# Side-chain swaps in a nanobody against an IS200-like transposase domain

The target was a transposase IS200-like domain-containing protein from Bacteroidota.

Target sequence: MSYVKIWLHCVWCVKDRAYHIPHSFRSELLKHFRANTEDKNIHLDFINAHENHVHALINMGKQQNISTIMQYLKGESSFWINSLNMFPYHFTWQDDYYAVSIGQSQVERVRKYIQDQDAHHQRITLDDEIKQLEEKYGFERLKD

Starting nanobody, numbered sequentially along the chain: EVQLVESGGGLVQAGGSLRLSCVASGISISGNAMAWYRQPPGNERDWVATIKGALTLYADSVKGRFTVSRDNAKNTLYLQMNSLEPEDTATYYCWDNNHRIWGQGTLVTVSS

Backbone model:
């Protein structure tokens, strides 16, 4: 039996800042992500949403890959949201996403960070948060 | 001429009930995806409930208390609001997705 543990902190954003996620809809959106990941055998440890972006903490299986996981999260949810026909706009996620591997010892810290999203975003913008993640993890904006 | 007109708002004590109506003219709402939104004083317009065919969906804060329904013969969308709380105070708007139009809104005030 192989011993594999791959923790990922993932972040993805709405495509257009004018098309934010209504506050009262966020609970339905999160329930949908949890149900879909369960159906797809994706271990979603924690997920939280703010008006314009989503954070997820994922334990990736050895036979999974990040682009398939992100397709199941982003592609499926945008289709579902638009199928409800309840928003005054067409909902779309931005094509890009951030996914960073983290060590087991950091899992609890990252989970707390994701839990505290509403408090965190009372004081900083999405752009500032992305800069902080890029500095922390050493990313450059090199996207496909 | 196409419009949606909300009515049925007013002042009500906490624990009370109101039924909002959204009457469509110049269009048929039969089969349309429609929603109720509300805008509390000083806040953004936020989603309350959706009806699309047999599907109904509710914000958690109103589940079990509010019911969205439609009467095609009267071309009217309804929102039955029970067990009202002060936090439900807002201007309520109906939205027709097929025609992408809002009503003018109806004010609901819930006093303790």
């Amino acid at each position: 039996m192989s011993y594999v543990k791959i923790w990922l902190h993932c972040v993805w954003c709405v495509k257009d800042r004018a098309y934010h996620i209504p506050h009262s809809f966020r609970s339905e959106l999160l329930k949908h992500f949890r149900a879909n990941t369960e159906d797809k055998n994706i271990h979603l440890d924690f997920i939280n949403a703010h008006e314009n972006h989503v954070h997820a903490l994922i334990n990736m299986g050895k036979q999974q890959n990040i682009s398939t996981i992100m397709q199941y999260l982003k592609g499926e949810s945008s289709f579902w949201i638009n199928s409800l026909n309840m928003f005054p706009y067409h909902f779309t996620w931005q094509d890009d996403y951030y996914a960073v591997s983290i060590g087991q010892s950091q899992v609890e810290r990252v989970r707390k960070y994701i839990q505290d999203q509403d408090a965190h975003h009372q004081r900083i913008t999405l752009d500032d948060e992305i800069k902080q993640l890029e500095e922390k993890y050493g990313f450059e904006r090199l996207k496909d | 001429e196409v419009q949606l007109v909300e009515s049925g708002g007013g002042l009500v004590q906490a624990g009370g009930s109101l039924r909002l109506s959204c009457v469509a003219s110049g269009i048929s709402i039969s089969g349309n995806a429609m929603a109720w939104y509300r805008q509390p004083p000083g806040n953004e317009r936020d989603w309350v409930a959706t009806i699309k065919g047999a599907l109904t969906l509710y914000a958690d804060s109103v589940k079990g208390r509010f019911t969205v329904s439609r009467d095609n013969a009267k071309n009217t969308l309804y929102l039955q609001m029970n067990s009202l709380e002060p936090e439900d105070t807002a201007t309520y708007y109906c939205w027709d997705n097929n025609h992408r139009i809002w009503g003018q809104g109806t004010l609901v005030t819930v006093s303790s």

Every structure here, and every gain, loss or tie, was estimated by computation rather than measured.

Trial 1. The binder's T56, in CDR2, had no lasting contact with the target, and the swap was T to R at position 56. Predicted affinity held steady, so the starting design remained the template, the best design so far. The arginine found no partner either, which probably explained the tie, although the binder's D46 stopped packing against the target's H23.

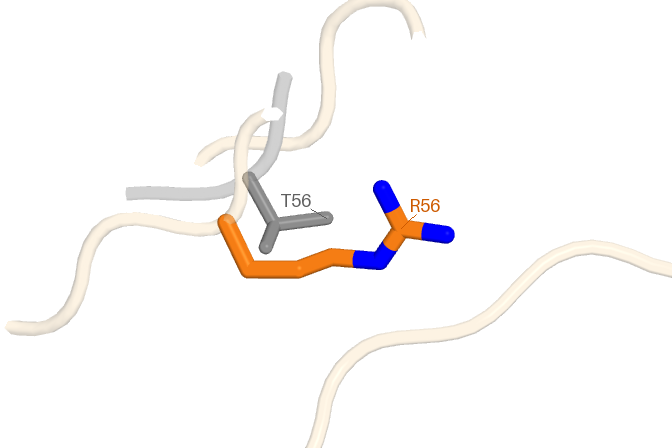
T to R at position 56, with no target residue near enough to draw; close-ups show old side chains in gray, new ones in orange and target residues in blue. Each close-up shows one of several predicted models, with close polar atoms joined by dashes; the discussion ignores those that don't recur across predictions.

Trial 2. The swaps were A to V at position 33 and A to L at position 35, both in CDR1. A33 had rested against the target's N85, and A35 had grazed its M86. In the prediction, the pair fell far short of the template and was dropped. No reliable binding pose emerged. Larger side chains may have crowded this target loop, but neither swap could be blamed alone.

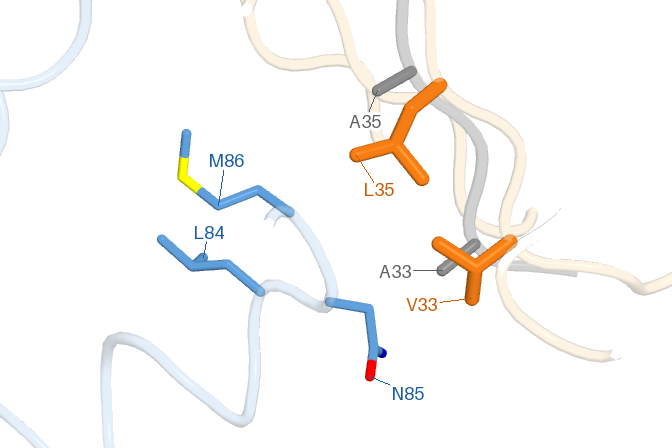
A to V at position 33 and A to L at position 35, with target L84, N85 and M86.

Trial 3. In CDR2 came L to H at position 57 and Y to N at position 58. L57 had packed against the target's E28 and L84, while Y58 only brushed E28. Computationally, this binder bound less well than the template, which was retained. The model could not place it with confidence. Losing the hydrophobic pairing of two leucines was one possible cause, though the swaps were not separated.

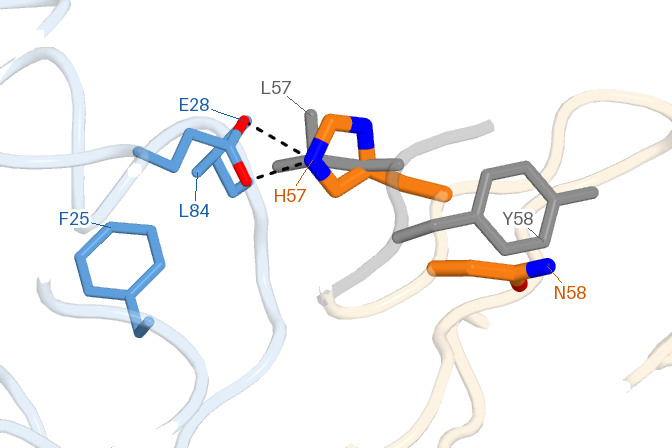
L to H at position 57 and Y to N at position 58, with target F25, E28 and L84.

Trial 4. The swap was N to D at position 32, a CDR1 site without a steady target contact. Afterward, the binder was predicted to bind as before, and the template stood. The aspartate also stayed clear of the target, so its negative charge presumably had little to act on.

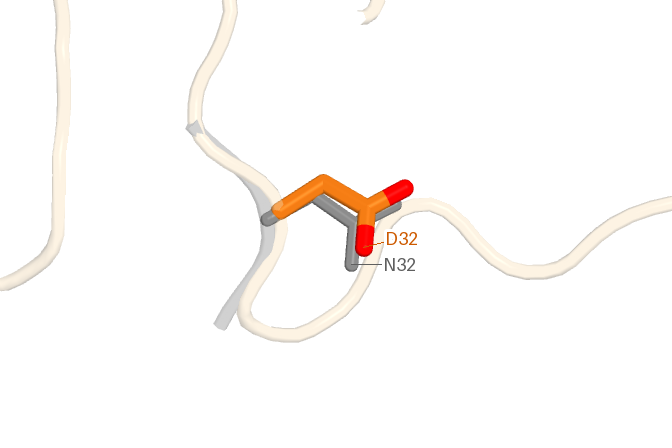
N to D at position 32, with no target residue close enough to appear.

Trial 5. This trial combined N to S at position 32 with R to K at position 100. N32 had no target partner, whereas R100, in CDR3, hydrogen-bonded to the backbone of the target's P88. The modeled complex suggested unchanged binding, and neither swap was kept. Neither new residue held a contact, but the backbone of the binder's W47 gained a hydrogen bond to the target's S24. Either the arginine's bond mattered little or the new one offset its loss.

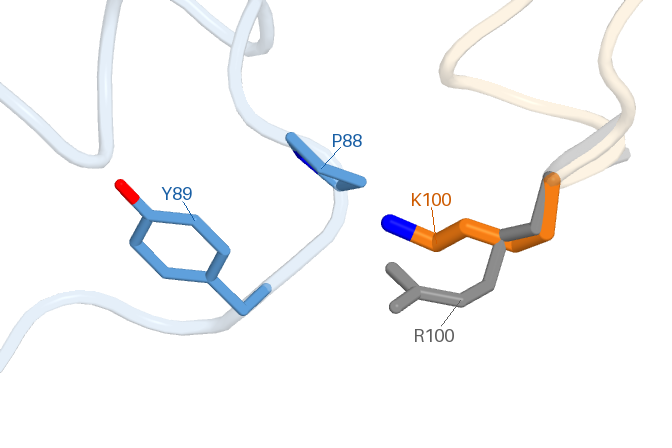
R to K at position 100, with target P88 and Y89.

Trial 6. The swaps were A to Y at position 33 and N to S at position 97, in CDR3. Both original residues had packed against the target's N85. The variant was expected to grip more loosely than the template and was set aside. Its pose was uncertain. A bulky ring in place of a methyl group could have obstructed the approach to N85, but the serine's share was unknown.

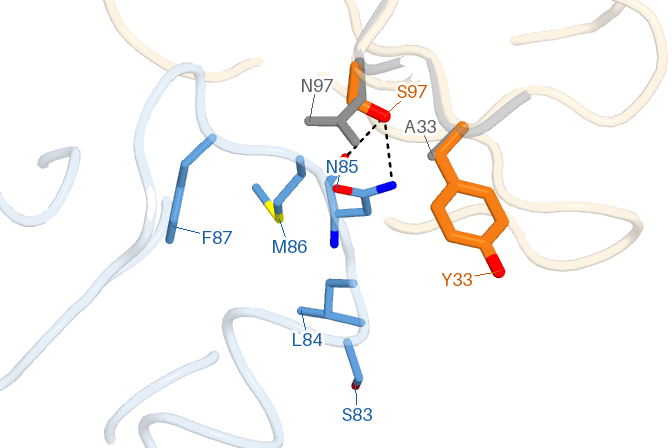
A to Y at position 33 and N to S at position 97, with target S83 through F87.

Trial 7. Next came L to P at position 57 and Y to H at position 58, replacing the leucine against the target's E28 and L84 and the tyrosine at the edge of E28. Predicted affinity declined, and the template was unchanged. No dependable pose was found. As in trial 3, the leucine's packing may have been missed, and proline could also have distorted the backbone.

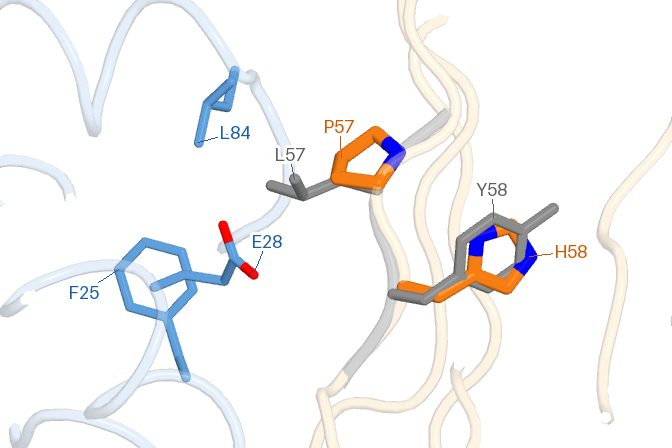
L to P at position 57 and Y to H at position 58, overlaid on the earlier design's pose, with target F25, E28 and L84.

Trial 8. The swap was K to M at position 52, where the CDR2 lysine had hydrogen-bonded to the backbone of the target's S83. In the model, it greatly underperformed the template and was discarded. The complex had no trustworthy pose. Methionine is nearly as long as lysine but lacks the charged amino group that donates hydrogen bonds, so that polar tip was probably an important anchor.

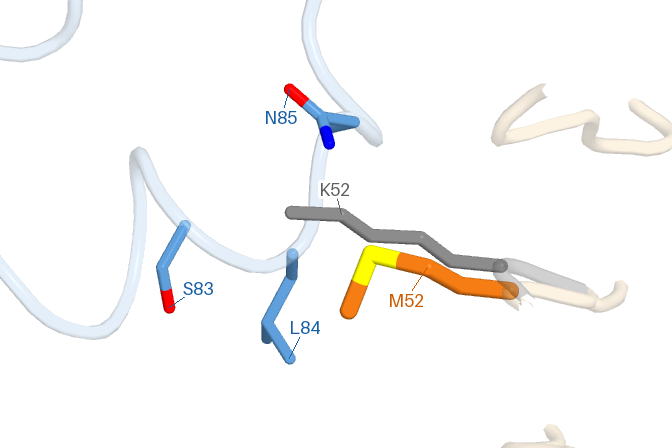
K to M at position 52, with target S83, L84 and N85.

Trial 9. The swap was N to I at position 97, whose asparagine lay against the target's N85. Computed binding compared unfavorably with the template, so asparagine stayed. The variant could not be positioned reliably. A branched, nonpolar side chain may have fitted poorly beside the polar amide of N85.

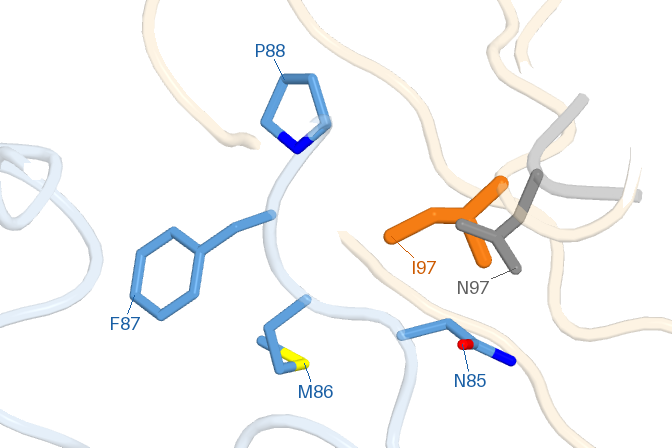
N to I at position 97, with target N85, M86, F87 and P88.

Trial 10. This trial paired A to S at position 59, in CDR2, with N to S at position 97. A59 had just reached the target's S24, and N97 had packed against its N85. The binder was predicted to bind much as before, and the template remained. S59 now packed against S24, and S97 preserved the N85 contact. A small polar residue thus seemed tolerable at 97, making the tyrosine the likelier problem in trial 6.

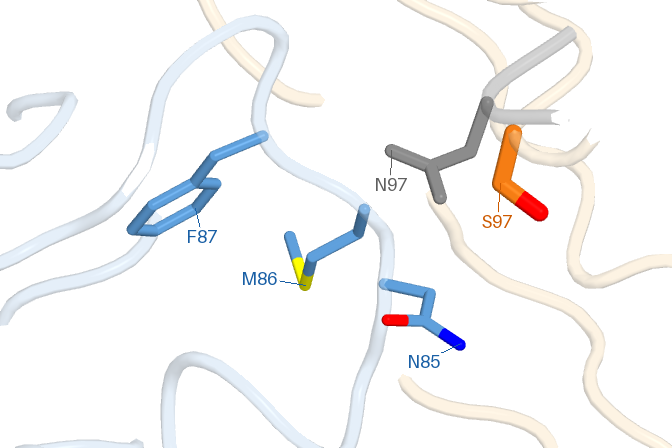
N to S at position 97, with target N85, M86 and F87.

Trial 11. Here R to K at position 100 was made alone, replacing the arginine bonded to the backbone of the target's P88. The modeled complex indicated no real change in binding, and arginine was retained. Lysine again formed no lasting contact, this time with no new bond elsewhere, so the hydrogen bond to P88 appeared dispensable.

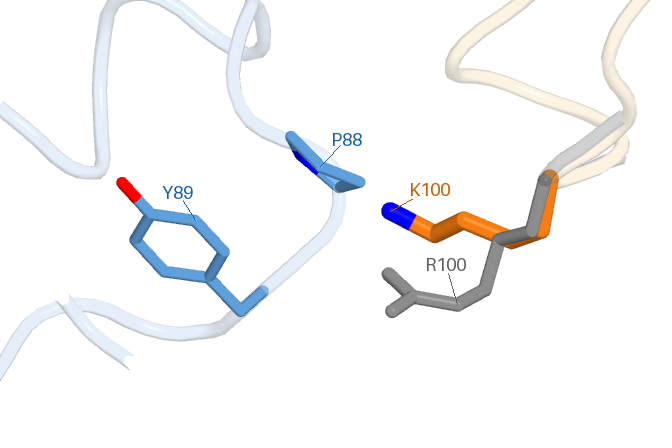
R to K at position 100 as a single swap, with target P88 and Y89.

Trial 12. The swap was A to P at position 59, where alanine made only glancing contact with the target's S24. The variant was expected to grip far more tightly and became the new template. Proline packed against S24, and the backbone of the binder's W47 hydrogen-bonded to the same residue. Similar contacts had appeared without benefit in trials 5 and 10, so the gain more plausibly came from the proline ring's particular fit or its stiffening of the backbone.

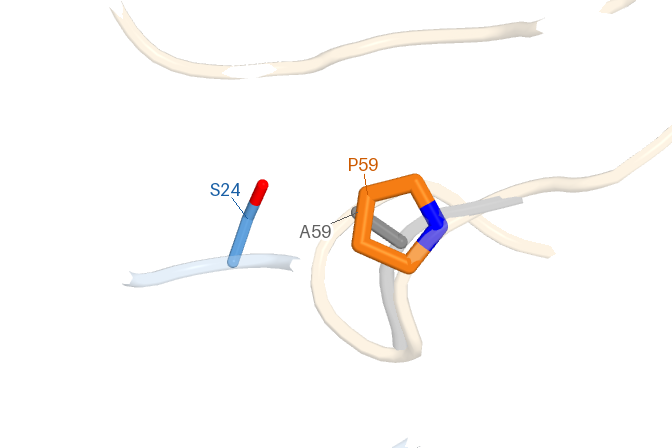
A to P at position 59, with target S24.

Trial 13. The swaps were N to Q at position 32, which had no target partner, and P to A at position 59, which packed against the target's S24. Predicted affinity fell sharply, and the proline template stayed. Q32 made no steady contact, and alanine still met S24. However, the binder lost D46's packing on H23, W47's backbone bond to S24, and a bond the template's K52 made to N85. Given trial 12, removing proline was the probable cause.

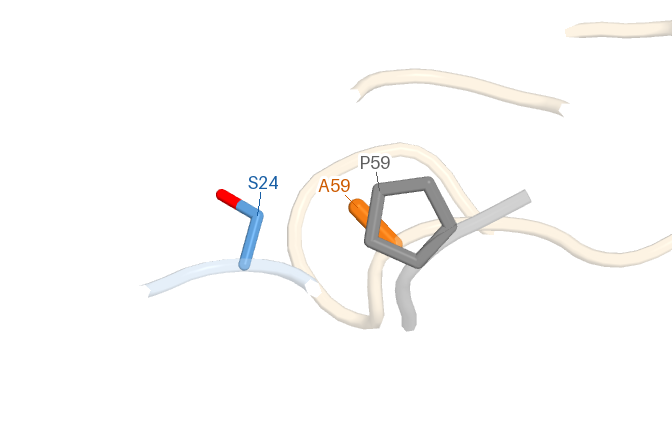
P to A at position 59, with target S24.

Trial 14. The swaps were T to L at position 50, in CDR2, and N to I at position 97. T50 had packed against the target's M86, and N97 against its N85. The pair was computed to fall well behind the template and was dropped. L50 contacted L84 instead of M86, and I97 touched both N85 and M86, while the binder's K52 and R100 lost their hydrogen bonds to N85 and P88. The nonpolar replacements may have shifted the fit against this loop. Isoleucine had already been unfavorable alone, but the leucine's effect remained unresolved.

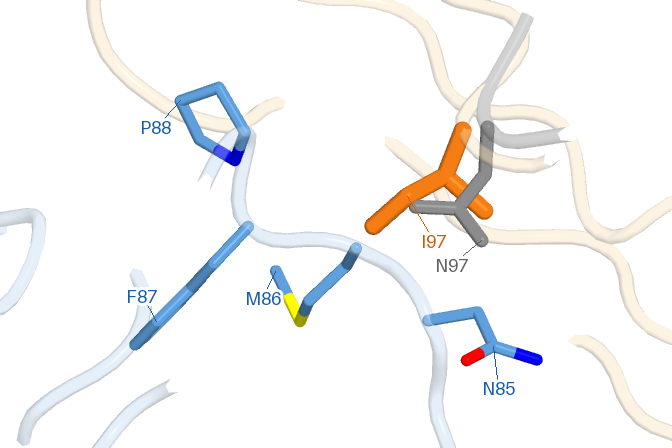
N to I at position 97, with target N85 through P88.

Trial 15. This trial joined N to D at position 32 with L to N at position 55, in CDR2. N32 had no steady contact, and L55 lightly touched the target's L84. Computationally, the binder bound better than the template and replaced it, carrying both swaps forward. Neither new residue engaged the target, and the binder's K52 lost its bond to N85, so the contacts did not explain the gain. The tie in trial 4 hinted that position 55 was responsible, but that swap was never tested alone.

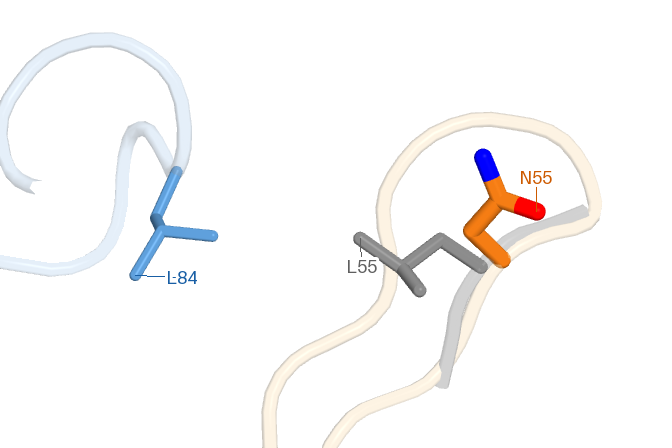
L to N at position 55, with target L84.

Trial 16. The swap was L to Y at position 57, where the template's leucine packed against the target's L84. The binder was then predicted to bind much more loosely, so leucine was kept. Tyrosine held no stable contact, and the binder's W47 lost its packing on the target's E28. The site apparently suited a compact aliphatic side chain better than a large ring, consistent with trials 3 and 7.

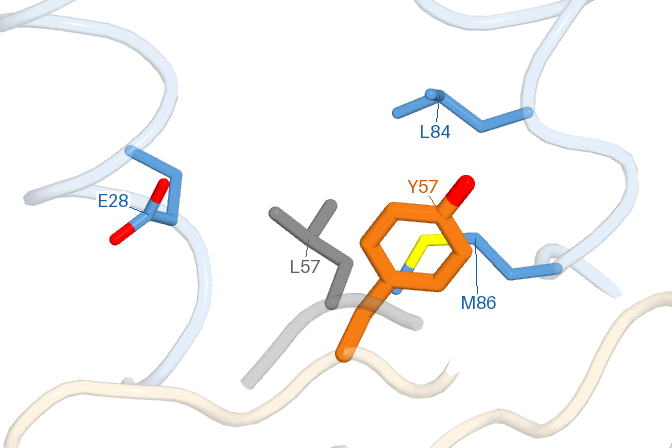
L to Y at position 57, with target E28, L84 and M86.

Trial 17. The swap was P to K at position 59, replacing the ring that rested on the target's S24. The model suggested much weaker binding, and the template stood. No convincing pose was obtained. A long, flexible, charged lysine probably supplied neither proline's compact fit nor its backbone restraint.

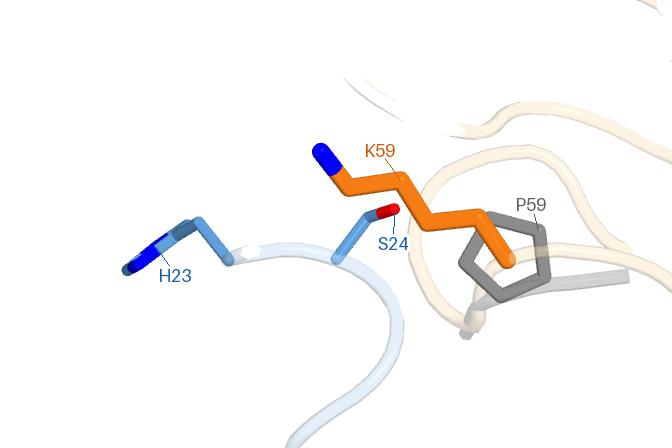
P to K at position 59, overlaid on the earlier design's pose, with target H23 and S24.

The best design overall came from trial 15 and carried N to D at position 32, L to N at position 55 and A to P at position 59. It was predicted to bind far better than the start, with moderate confidence in the modeled interface.

Final sequence: EVQLVESGGGLVQAGGSLRLSCVASGISISGDAMAWYRQPPGNERDWVATIKGANTLYPDSVKGRFTVSRDNAKNTLYLQMNSLEPEDTATYYCWDNNHRIWGQGTLVTVSS

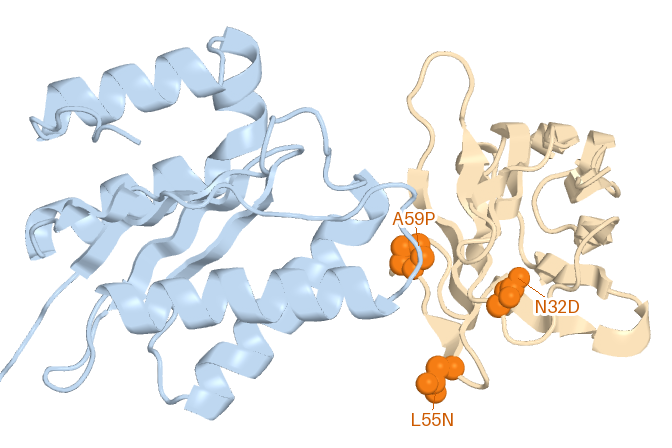
The whole final complex, with the target in pale blue, the binder in pale orange and side chains differing from the start as orange spheres.

The predictions favored a binder spanning two neighboring target patches. At the helix containing H23 to K31, they favored proline at binder position 59, against S24. Framework residues supplied much of the remaining contact there, though none was varied. D46 hydrogen-bonded to H23 and S24, W47 packed against S24, F25, E28 and M86, and D60 and K63 formed salt bridges with K31 and E28, respectively.

Along the target's S83 to P88, the predictions favored lysine at binder position 52 for the S83 backbone, leucine at 57 for L84, and a small polar residue at 97 for N85. The binder's Y37 and T50 met M86, while W95 and W102 packed against P88. Positions 32, 56 and 100 tolerated some polar or charged swaps, and asparagine at 55 was favored together with aspartate at 32. The swaps to avoid, by these predictions, were methionine at 52, tyrosine at 57, isoleucine at 97, any retreat from proline at 59 and, less certainly, added bulk at 33, 35 or 50.